The binder covers a largely helical surface of its target, the C-terminal domain of a TetR family transcriptional regulator from an unclassified Streptomyces. Nonpolar side chains line this face, with loops and charged residues among them.

Target sequence: MFYGTLDAEAPDPLRLFQLMVDHAEFNVTQPGLAQMYALLAAEACNEEHPAHAYFRDRYDRVVGFIERCLRHGVANGALRQGIDCNAVAREILAVSDGFQLQWGLSGGHWDMPGALRGYLDRLARTLTTDGRGLAVDS

The starting design, a 92-residue minibinder with five helices: SKELEIMYYFGFGLEIGYISKIAIELAKDDPKLKKIKDDLSNNANITLVEQLEAYKEVLEEALKNVKDEEEKKLIEESIKLVEEILEYYKKN

Modelled complex:
């Protein structure tokens, strides 16, 4: 259900943003696993670490996937022309990583999924042709 | 496709990977692993080696319960990688 709702042939970037927030909501229920991944990723920067290739390839695939979603939105007119989709994809991943690290250091006392939603909503308003953000209302 | 969906869940930086999520769900009903699963999911105060050992046990139990062939292959690959990482840390 969760991982099967984004159409690989027509990946909608705003749907992707919502799924990223949903995934952050899951991650805050798993502080042990979140810490494990953060520590492993940092240590895997050493090329002799057995997970080096795994994390390098994972990061490349993630950036590429976000970039493809953004390019799809540009191609179908949902997102404005002139977006540096690779740079935006890298920024999105960097903010997500940084928020998760800050959340872990806070001892779980920060609403990280809400902060990520706020960031992605503001970003979407700068990217969409009609100025809309994420469609979540109270 | 399944490959793209896996990238989606594996892909958000420091986020918990898709296989980790599946393994926890597949192993959730095993009472002998209850503390191990609780430590892995909820306790960020254990060491990385302890976390990896707990994760390996959850993966091994998930392997017993998995029915999907693609998920089974991914769980097996994850176990192999975790074993290599544990060996690396024990030597260093």
């Amino acid at each position: 259900m969760f991982y099967g709702t984004l159409d690989a042939e027509a990946p909608d970037p705003l749907r992707l943003f919502q799924l990223m927030v949903d995934h952050a909501e899951f991650n805050v229920t798993q502080p042990g696993l979140a810490q494990m991944y953060a520590l492993l990723a940092a240590e895997a920067c050493n090329e002799e670490h057995p997970a080096h290739a795994y994390f390098r390839d994972r990061y490349d695939r993630v950036v590429g996937f976000i970039e493809r979603c953004l390019r799809h939105g540009v191609a179908n007119g949902a997102l404005r022309q002139g977006i540096d989709c690779n740079a935006v994809a890298r920024e999105i991943l960097a903010v997500s990583d940084g928020f998760q690290l800050q959340w872990g250091l806070s001892g779980g006392h920060w609403d990280m999924p809400g902060a990520l939603r706020g960031y992605l909503d503001r970003l979407a308003r700068t990217l969409t042709t009609d100025g809309r953000g994420l469609a979540v209302d109270s | 496709s399944k490959e793209l969906e896996i990238m989606y869940y594996f892909g958000f930086g420091l986020e918990i990977g898709y296989i980790s999520k599946i393994a926890i769900e597949l192993a959730k009903d095993d009472p002998k692993l209850k503390k191990i699963k609780d430590d892995l999911s909820n306790n960020a105060n254990i060491t990385l080696v302890e976390q990896l050992e707990a994760y390996k046990e959850v993966l091994e139990e998930a392997l017993k319960n998995v029915k999907d062939e693609e998920e089974k292959k991914l769980i097996e690959e994850s176990i192999k990688l975790v074993e290599e990482i544990l060996e690396y840390y024990k030597k260093n």

All structures and outcomes here are computed, and none has been confirmed by experiment. Each candidate is built from and compared with the reference, the best design so far.

## Candidate 1

Q: Would E5D/Y88W tighten or loosen the predicted grip on the target?

A: Neither, likely. In binder helix 5, Trp88 rests against the target's His49 and Pro50 just as Tyr88 does, so the larger ring finds no new partner here. Position 5, in helix 1, makes no lasting contact as either Glu or Asp. The starting design remains the reference.

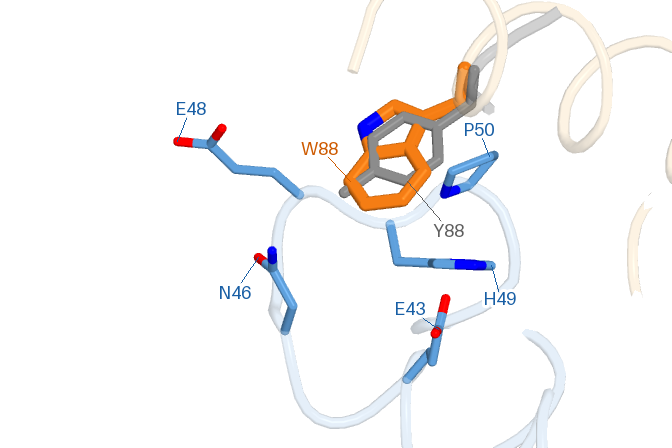
Y88W is shown near the target's Glu48, His49 and Pro50, with the old side chain gray, the new one orange and target residues blue. In every panel, a dashed line is a polar contact in that particular model; only those that persist from model to model count as bonds in the text.

## Candidate 2

Q: Is the E5D variant expected to keep, gain or lose binding to the target?

A: Likely to keep it. Shortening this acidic side chain leaves it without a steady partner, as before. Elsewhere, binder Gln51 loses its hydrogen bond to target Gln35 at no evident cost. The change is not kept.

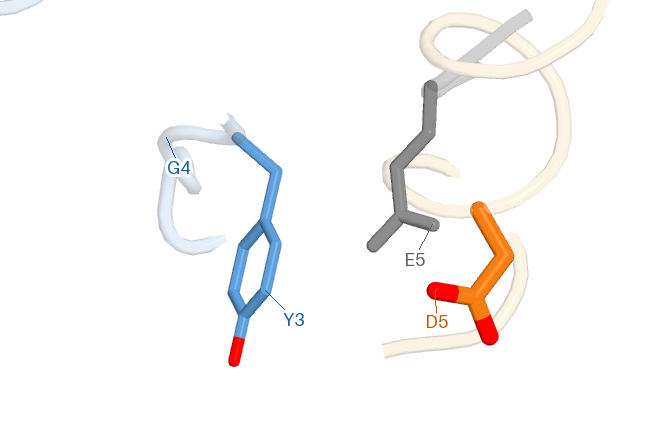
E5D is shown with the target's Tyr3 and Gly4.

## Candidate 3

Q: Say we engineer E84K/Y89L into the binder. Predicted gain, loss, or no real change in binding?

A: Loss. In helix 5, Tyr89 hydrogen-bonds to the target's Glu43 and His49, whereas leucine has no hydroxyl and only grazes Glu43. Lys84 also gives up most of Glu84's contact with target Pro50. The missing hydrogen bonds are a plausible cause, though the changes are not tested separately. Both are discarded.

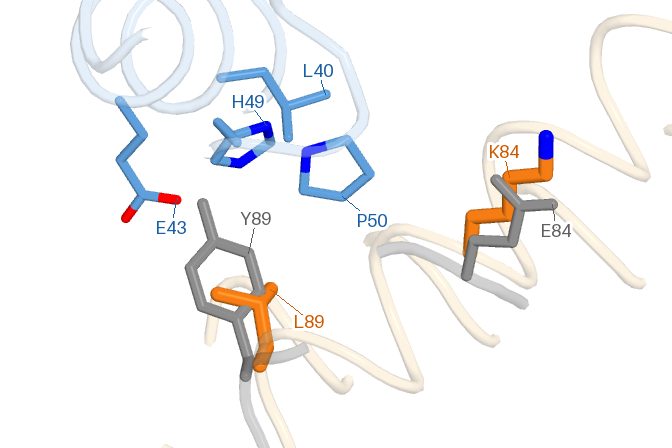
E84K/Y89L is shown with the target's Leu40, Glu43, His49 and Pro50.

## Candidate 4

Q: Is E5D/F12L predicted to strengthen the binder's hold on the target?

A: No, it stays roughly where it was. Phe12, in helix 1, only skims the target, while Leu12 lies against Asn27, Leu33, Ala34, Tyr37 and Gln100 and forms a backbone hydrogen bond to His23. Asp5 brushes target Gly4 and Thr5. The contacts do not explain why this fuller fit brings no gain, and the reference stands.

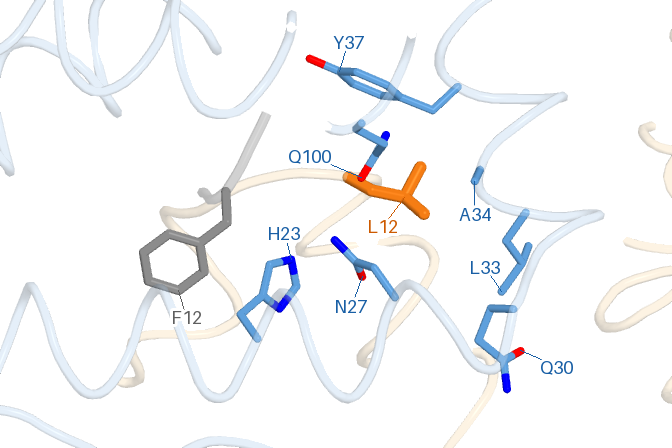
F12L is shown with target residues including His23, Leu33 and Tyr37, with the old binder laid onto the new pose.

## Candidate 5

Q: Does E15D/N42Q leave the binder's predicted affinity intact?

A: No, it actually increases. In helix 2, Glu15 hardly reaches target Arg58, but Asp15 forms a salt bridge with it and a backbone hydrogen bond to Tyr54. The shorter acid may place its charge better. In helix 3, Gln42 hydrogen-bonds to the backbone of target Thr29, which the shorter Asn42 only brushes. Either could be responsible, and both enter the reference.

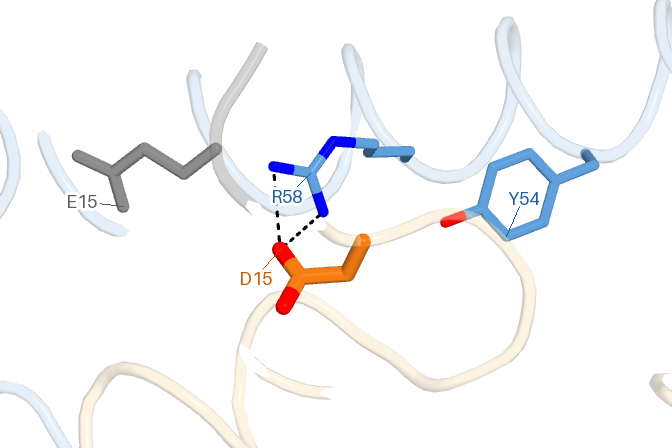
E15D is shown with the target's Tyr54 and Arg58, with the old binder laid onto the new pose.

## Candidate 6

Q: Would I46G/Y88W tighten or loosen the modelled grip?

A: Tighten it. Trp88 retains Tyr88's contacts with target His49 and Pro50, and this time its broader ring extends to Glu48. Gly46, in the loop after helix 3, loses Ile46's backbone hydrogen bond to target Gln35 but may let the loop settle more freely. Since Y88W brings no gain in candidate 1, the benefit may come from glycine or depend on the surrounding changes. Both are carried forward.

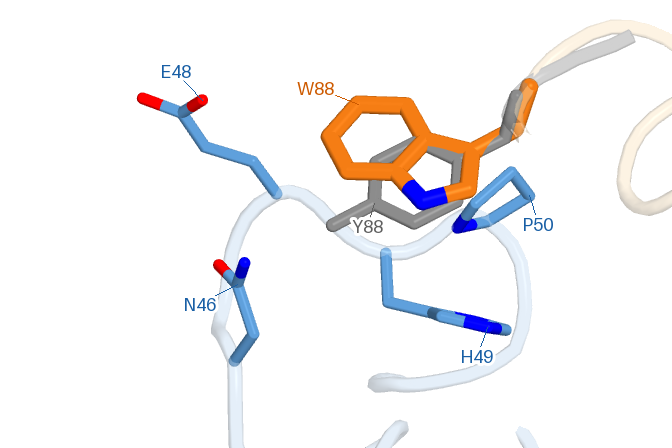
Y88W is shown with the target's Asn46, Glu48, His49 and Pro50.

## Candidate 7

Q: Should the S41A variant be expected to keep, gain or lose binding?

A: Likely to keep it. Ala41, in helix 3, trades serine's hydrogen bond to target Gln30 for simple packing and loses touch with Leu33. The main-chain hydrogen bond to target Gly32 survives, suggesting that the hydroxyl is dispensable. The reference keeps Ser41.

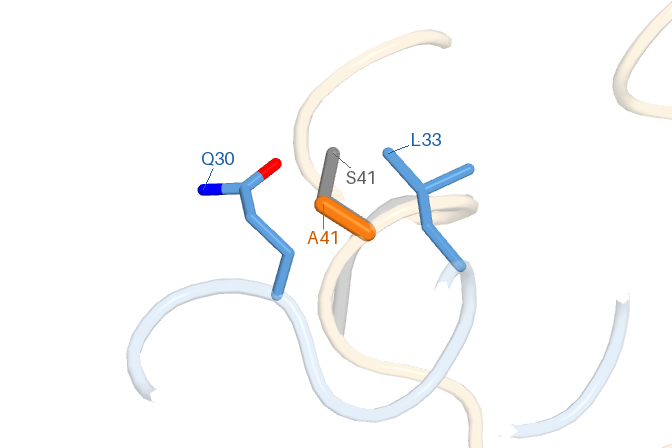
S41A is shown with the target's Gln30 and Leu33.

## Candidate 8

Q: Say we introduce K37Y. Does the model give a gain, a loss, or no real change in binding?

A: Gain. Lys37, in helix 3, scarcely meets target Gln30. Tyrosine hydrogen-bonds to it and lies against both Gln30 and Leu33. A ring with a polar tip seems well suited to an amide beside a nonpolar side chain. Binder Phe12 also picks up target Gln100. K37Y earns the credit as the only change, and joins the reference.

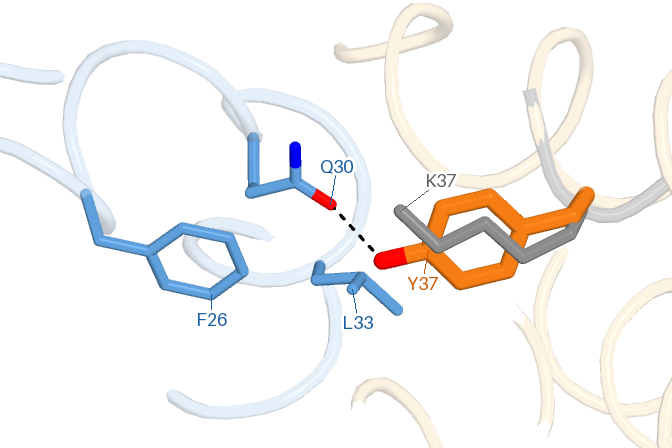
K37Y is shown with the target's Phe26, Gln30 and Leu33.

## Candidate 9

Q: Does Y18L strengthen the predicted hold on the target?

A: No, it stays about level. Tyr18, in helix 2, hydrogen-bonds to target Tyr3 in the starting design but has no lasting contact in the current reference. Leucine has none either, so there is probably little to lose. Tyr18 stays.

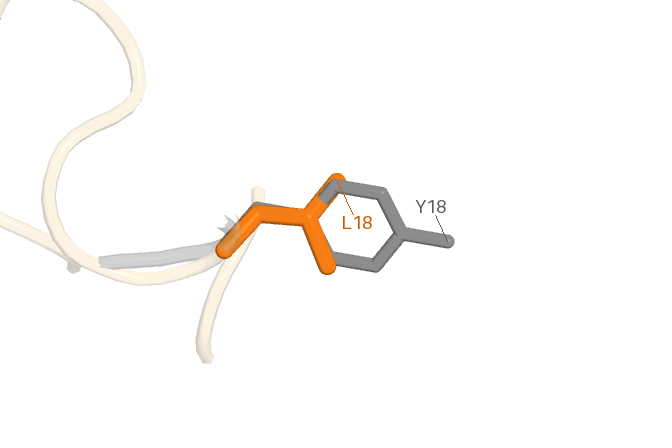
Y18L is shown, with no target residue close enough to be drawn.

## Candidate 10

Q: Does E5D/Y9E leave the computed affinity intact?

A: Yes, it is intact. In helix 1, Tyr9 leans on the target's Arg61 and Phe65, while Glu9 retains only Phe65. Asp5 grazes target Gly4 and Thr5, as Glu5 does. A ring at position 9 appears optional in this pose, and neither change is adopted.

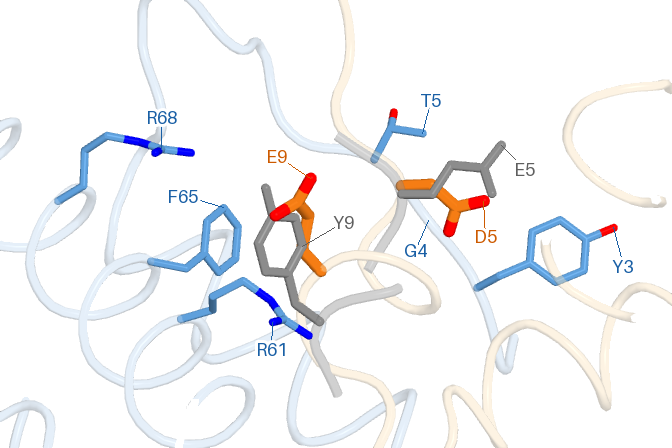
E5D/Y9E is shown with target residues including Gly4, Thr5, Arg61 and Phe65.

## Candidate 11

Q: Would E5Y/L81E tighten or loosen the grip in the model?

A: Neither, likely. Tyr5 settles against target Thr5, which Glu5 only skims. In helix 5, replacing nonpolar Leu81 with charged glutamate removes the packing against target Tyr54. These effects may cancel, or both may be minor. The reference is unchanged.

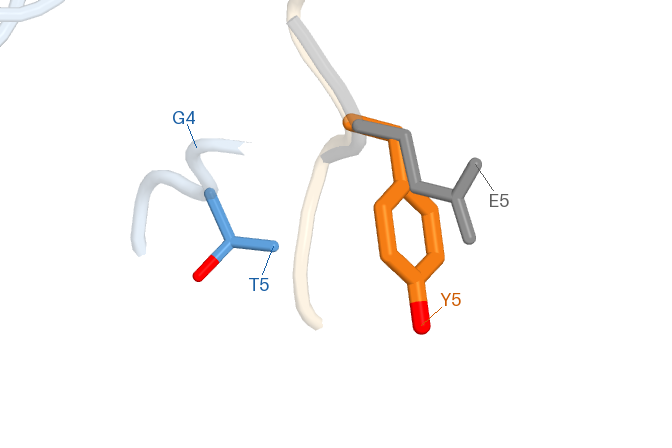
E5Y is shown with the target's Gly4 and Thr5.

## Candidate 12

Q: With Y9E alone, is the binder expected to keep, gain or lose binding?

A: Likely to keep it. Glu9 gives up tyrosine's contact with target Phe65, but forms a salt bridge with Arg61 and a backbone hydrogen bond to Arg58. Meanwhile, binder Phe12 loses target Asn27, Ala34 and Gln100, which may offset the new charge pair. The change is set aside.

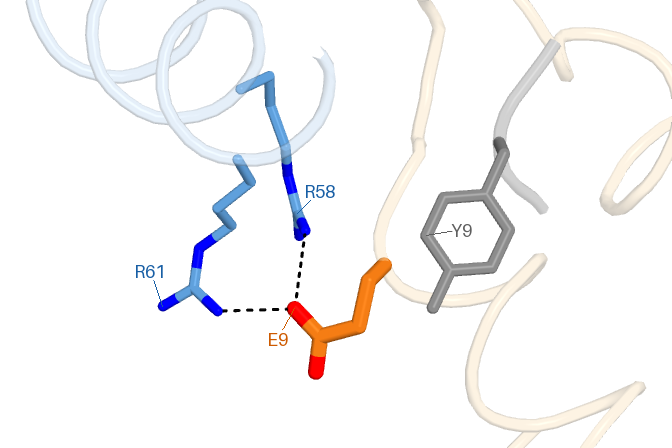
Y9E is shown with the target's Arg58 and Arg61, with the old binder laid onto the new pose.

## Candidate 13

Q: Say we build in Y9W/E84H. Predicted gain, loss, or no real change?

A: No real change. Trp9 covers the target's Arg61 and Phe65, as Tyr9 does, so its extra bulk finds no new partner. Glu84 makes only glancing contact with target Pro50 in this reference, and histidine does likewise. Both positions appear tolerant, and the reference stands.

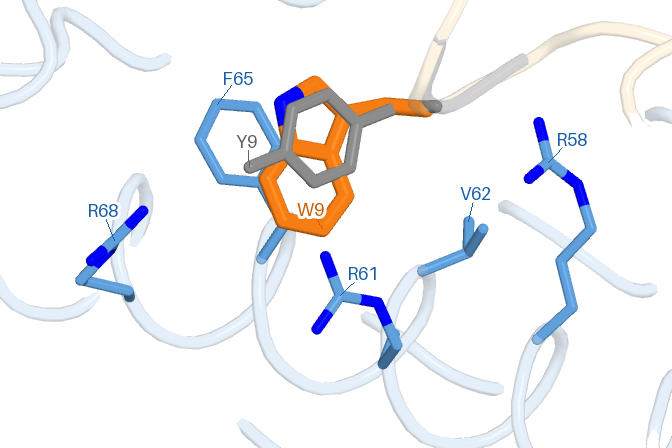
Y9W is shown with target residues including Arg61 and Phe65.

## Candidate 14

Q: Is S41A/A44T expected to strengthen the binder's hold?

A: No, it remains much the same. Ala41 preserves serine's contacts with target Gly32 and Leu33 and adds packing on Gln30. In the following loop, Thr44 matches Ala44, resting on target Pro31 with a backbone hydrogen bond to Gln35. These main-chain bonds seem to accommodate either small residue at each site. Neither change is kept.

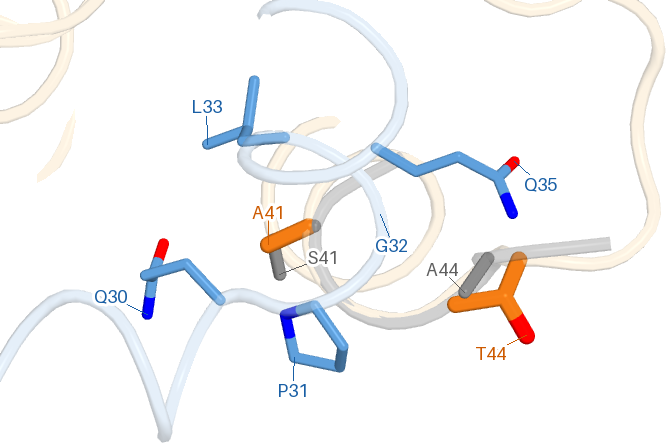
S41A/A44T is shown with the target's Gln30, Pro31, Gly32, Leu33 and Gln35.

## Candidate 15

Q: Does F10K/F12M leave the predicted affinity intact?

A: No, it actually rises, and the pose shifts. In the reference, Phe10 fills a mostly nonpolar target patch of Leu16, Met20, His23, Val62, Phe65 and Ile66, while Phe12 sits by Leu33 and Tyr37. Lys10 makes no lasting contact. Met12 instead takes over Met20, Val62, Phe65 and Ile66, with a backbone hydrogen bond to Arg58.

Binder Leu4 gains target Arg15 and Leu19, and binder Tyr8 gains Leu16. Lysine may favor leaving the patch while flexible methionine fits into it, reseating helix 1, but neither is tested alone. The pair becomes part of the reference.

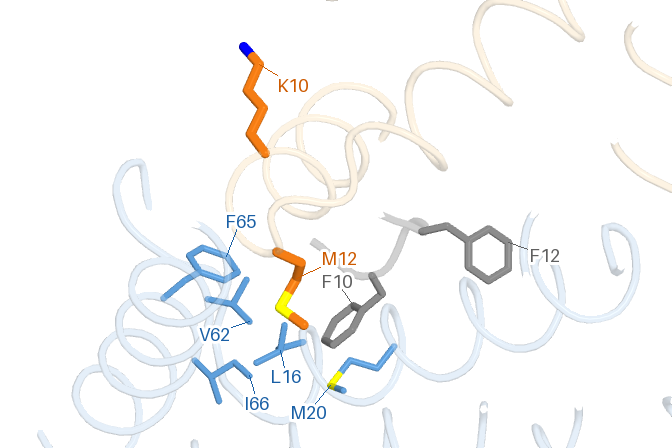
F10K/F12M is shown with the target's Leu16, Met20, Val62, Phe65 and Ile66, with the old binder laid onto the new pose.

## Candidate 16

Q: Would Y37K/W88Y tighten or loosen the predicted grip?

A: Loosen it, by a wide margin. Both changes restore starting residues. Lys37 loses tyrosine's hydrogen bond to target Gln30 and its packing on Gln30 and Leu33. Tyr88 still meets target His49 and Pro50, but lacks tryptophan's packing against Glu48 and its hydrogen bond to that residue's backbone. Candidate 8 suggests that position 37 contributes, though the shares cannot be separated. Both reversals are discarded.

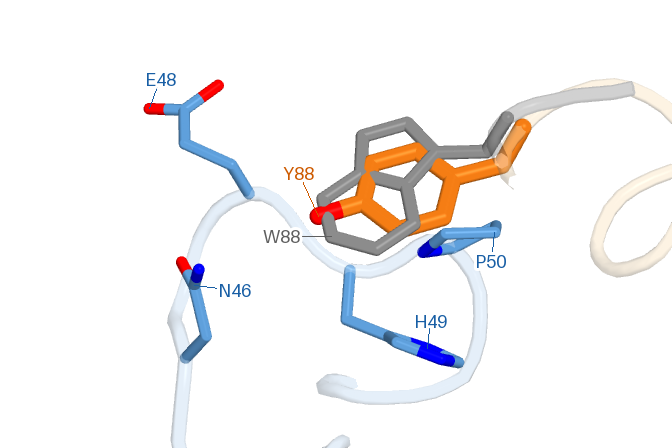
W88Y is shown with the target's Asn46, Glu48, His49 and Pro50.

## What the target favors

The best design is candidate 15, which carries F10K/F12M/E15D/K37Y/N42Q/I46G/Y88W. It is predicted to bind far better than the start, with a confidently modelled interface.

Final sequence: SKELEIMYYKGMGLDIGYISKIAIELAKDDPKLKKIYDDLSQNANGTLVEQLEAYKEVLEEALKNVKDEEEKKLIEESIKLVEEILEWYKKN

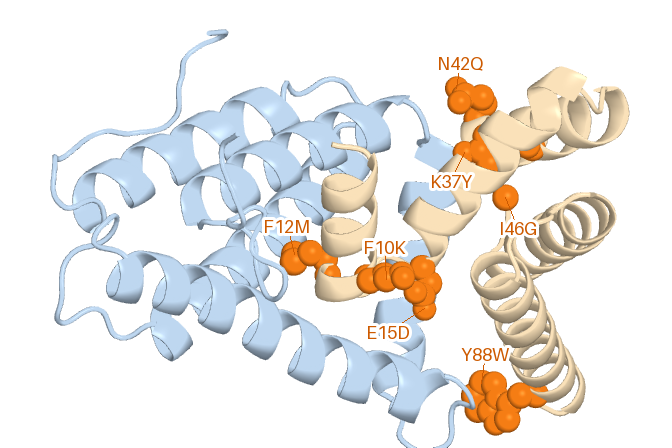
The final complex is shown with the target pale blue, the binder pale orange and side chains that differ from the start as orange spheres.

The predictions favor nonpolar cover across the target's helices. Binder Met12, introduced together with Lys10, occupies the patch around target Met20, Val62, Phe65 and Ile66, with binder Leu4 and Tyr8 on neighboring Leu19. Binder Leu48, Leu52 and Tyr55 cover target Met36, and binder Ile85 meets target Leu40, though these positions are never varied.

Around that cover, the predictions favor side chains that can hydrogen-bond. The clearest case is binder Tyr37 against target Gln30 and Leu33. Support from paired changes extends to binder Trp88 at the Glu48 to Pro50 loop, Tyr89 at Glu43 and His49, Asp15 near Tyr54 and Arg58, and Gln42 at the Thr29 backbone. Gly46 accompanies Trp88, and small residues suffice at binder positions 41 and 44.

The changes tried at binder positions 5, 9 and 18 bring no predicted gain, although Tyr9 hydrogen-bonds to target His23 in the final pose and may matter more there. The combinations to avoid are Lys84 with Leu89 and, above all, Lys37 with Tyr88 in the final design, both of which strip away ring packing and hydrogen bonds.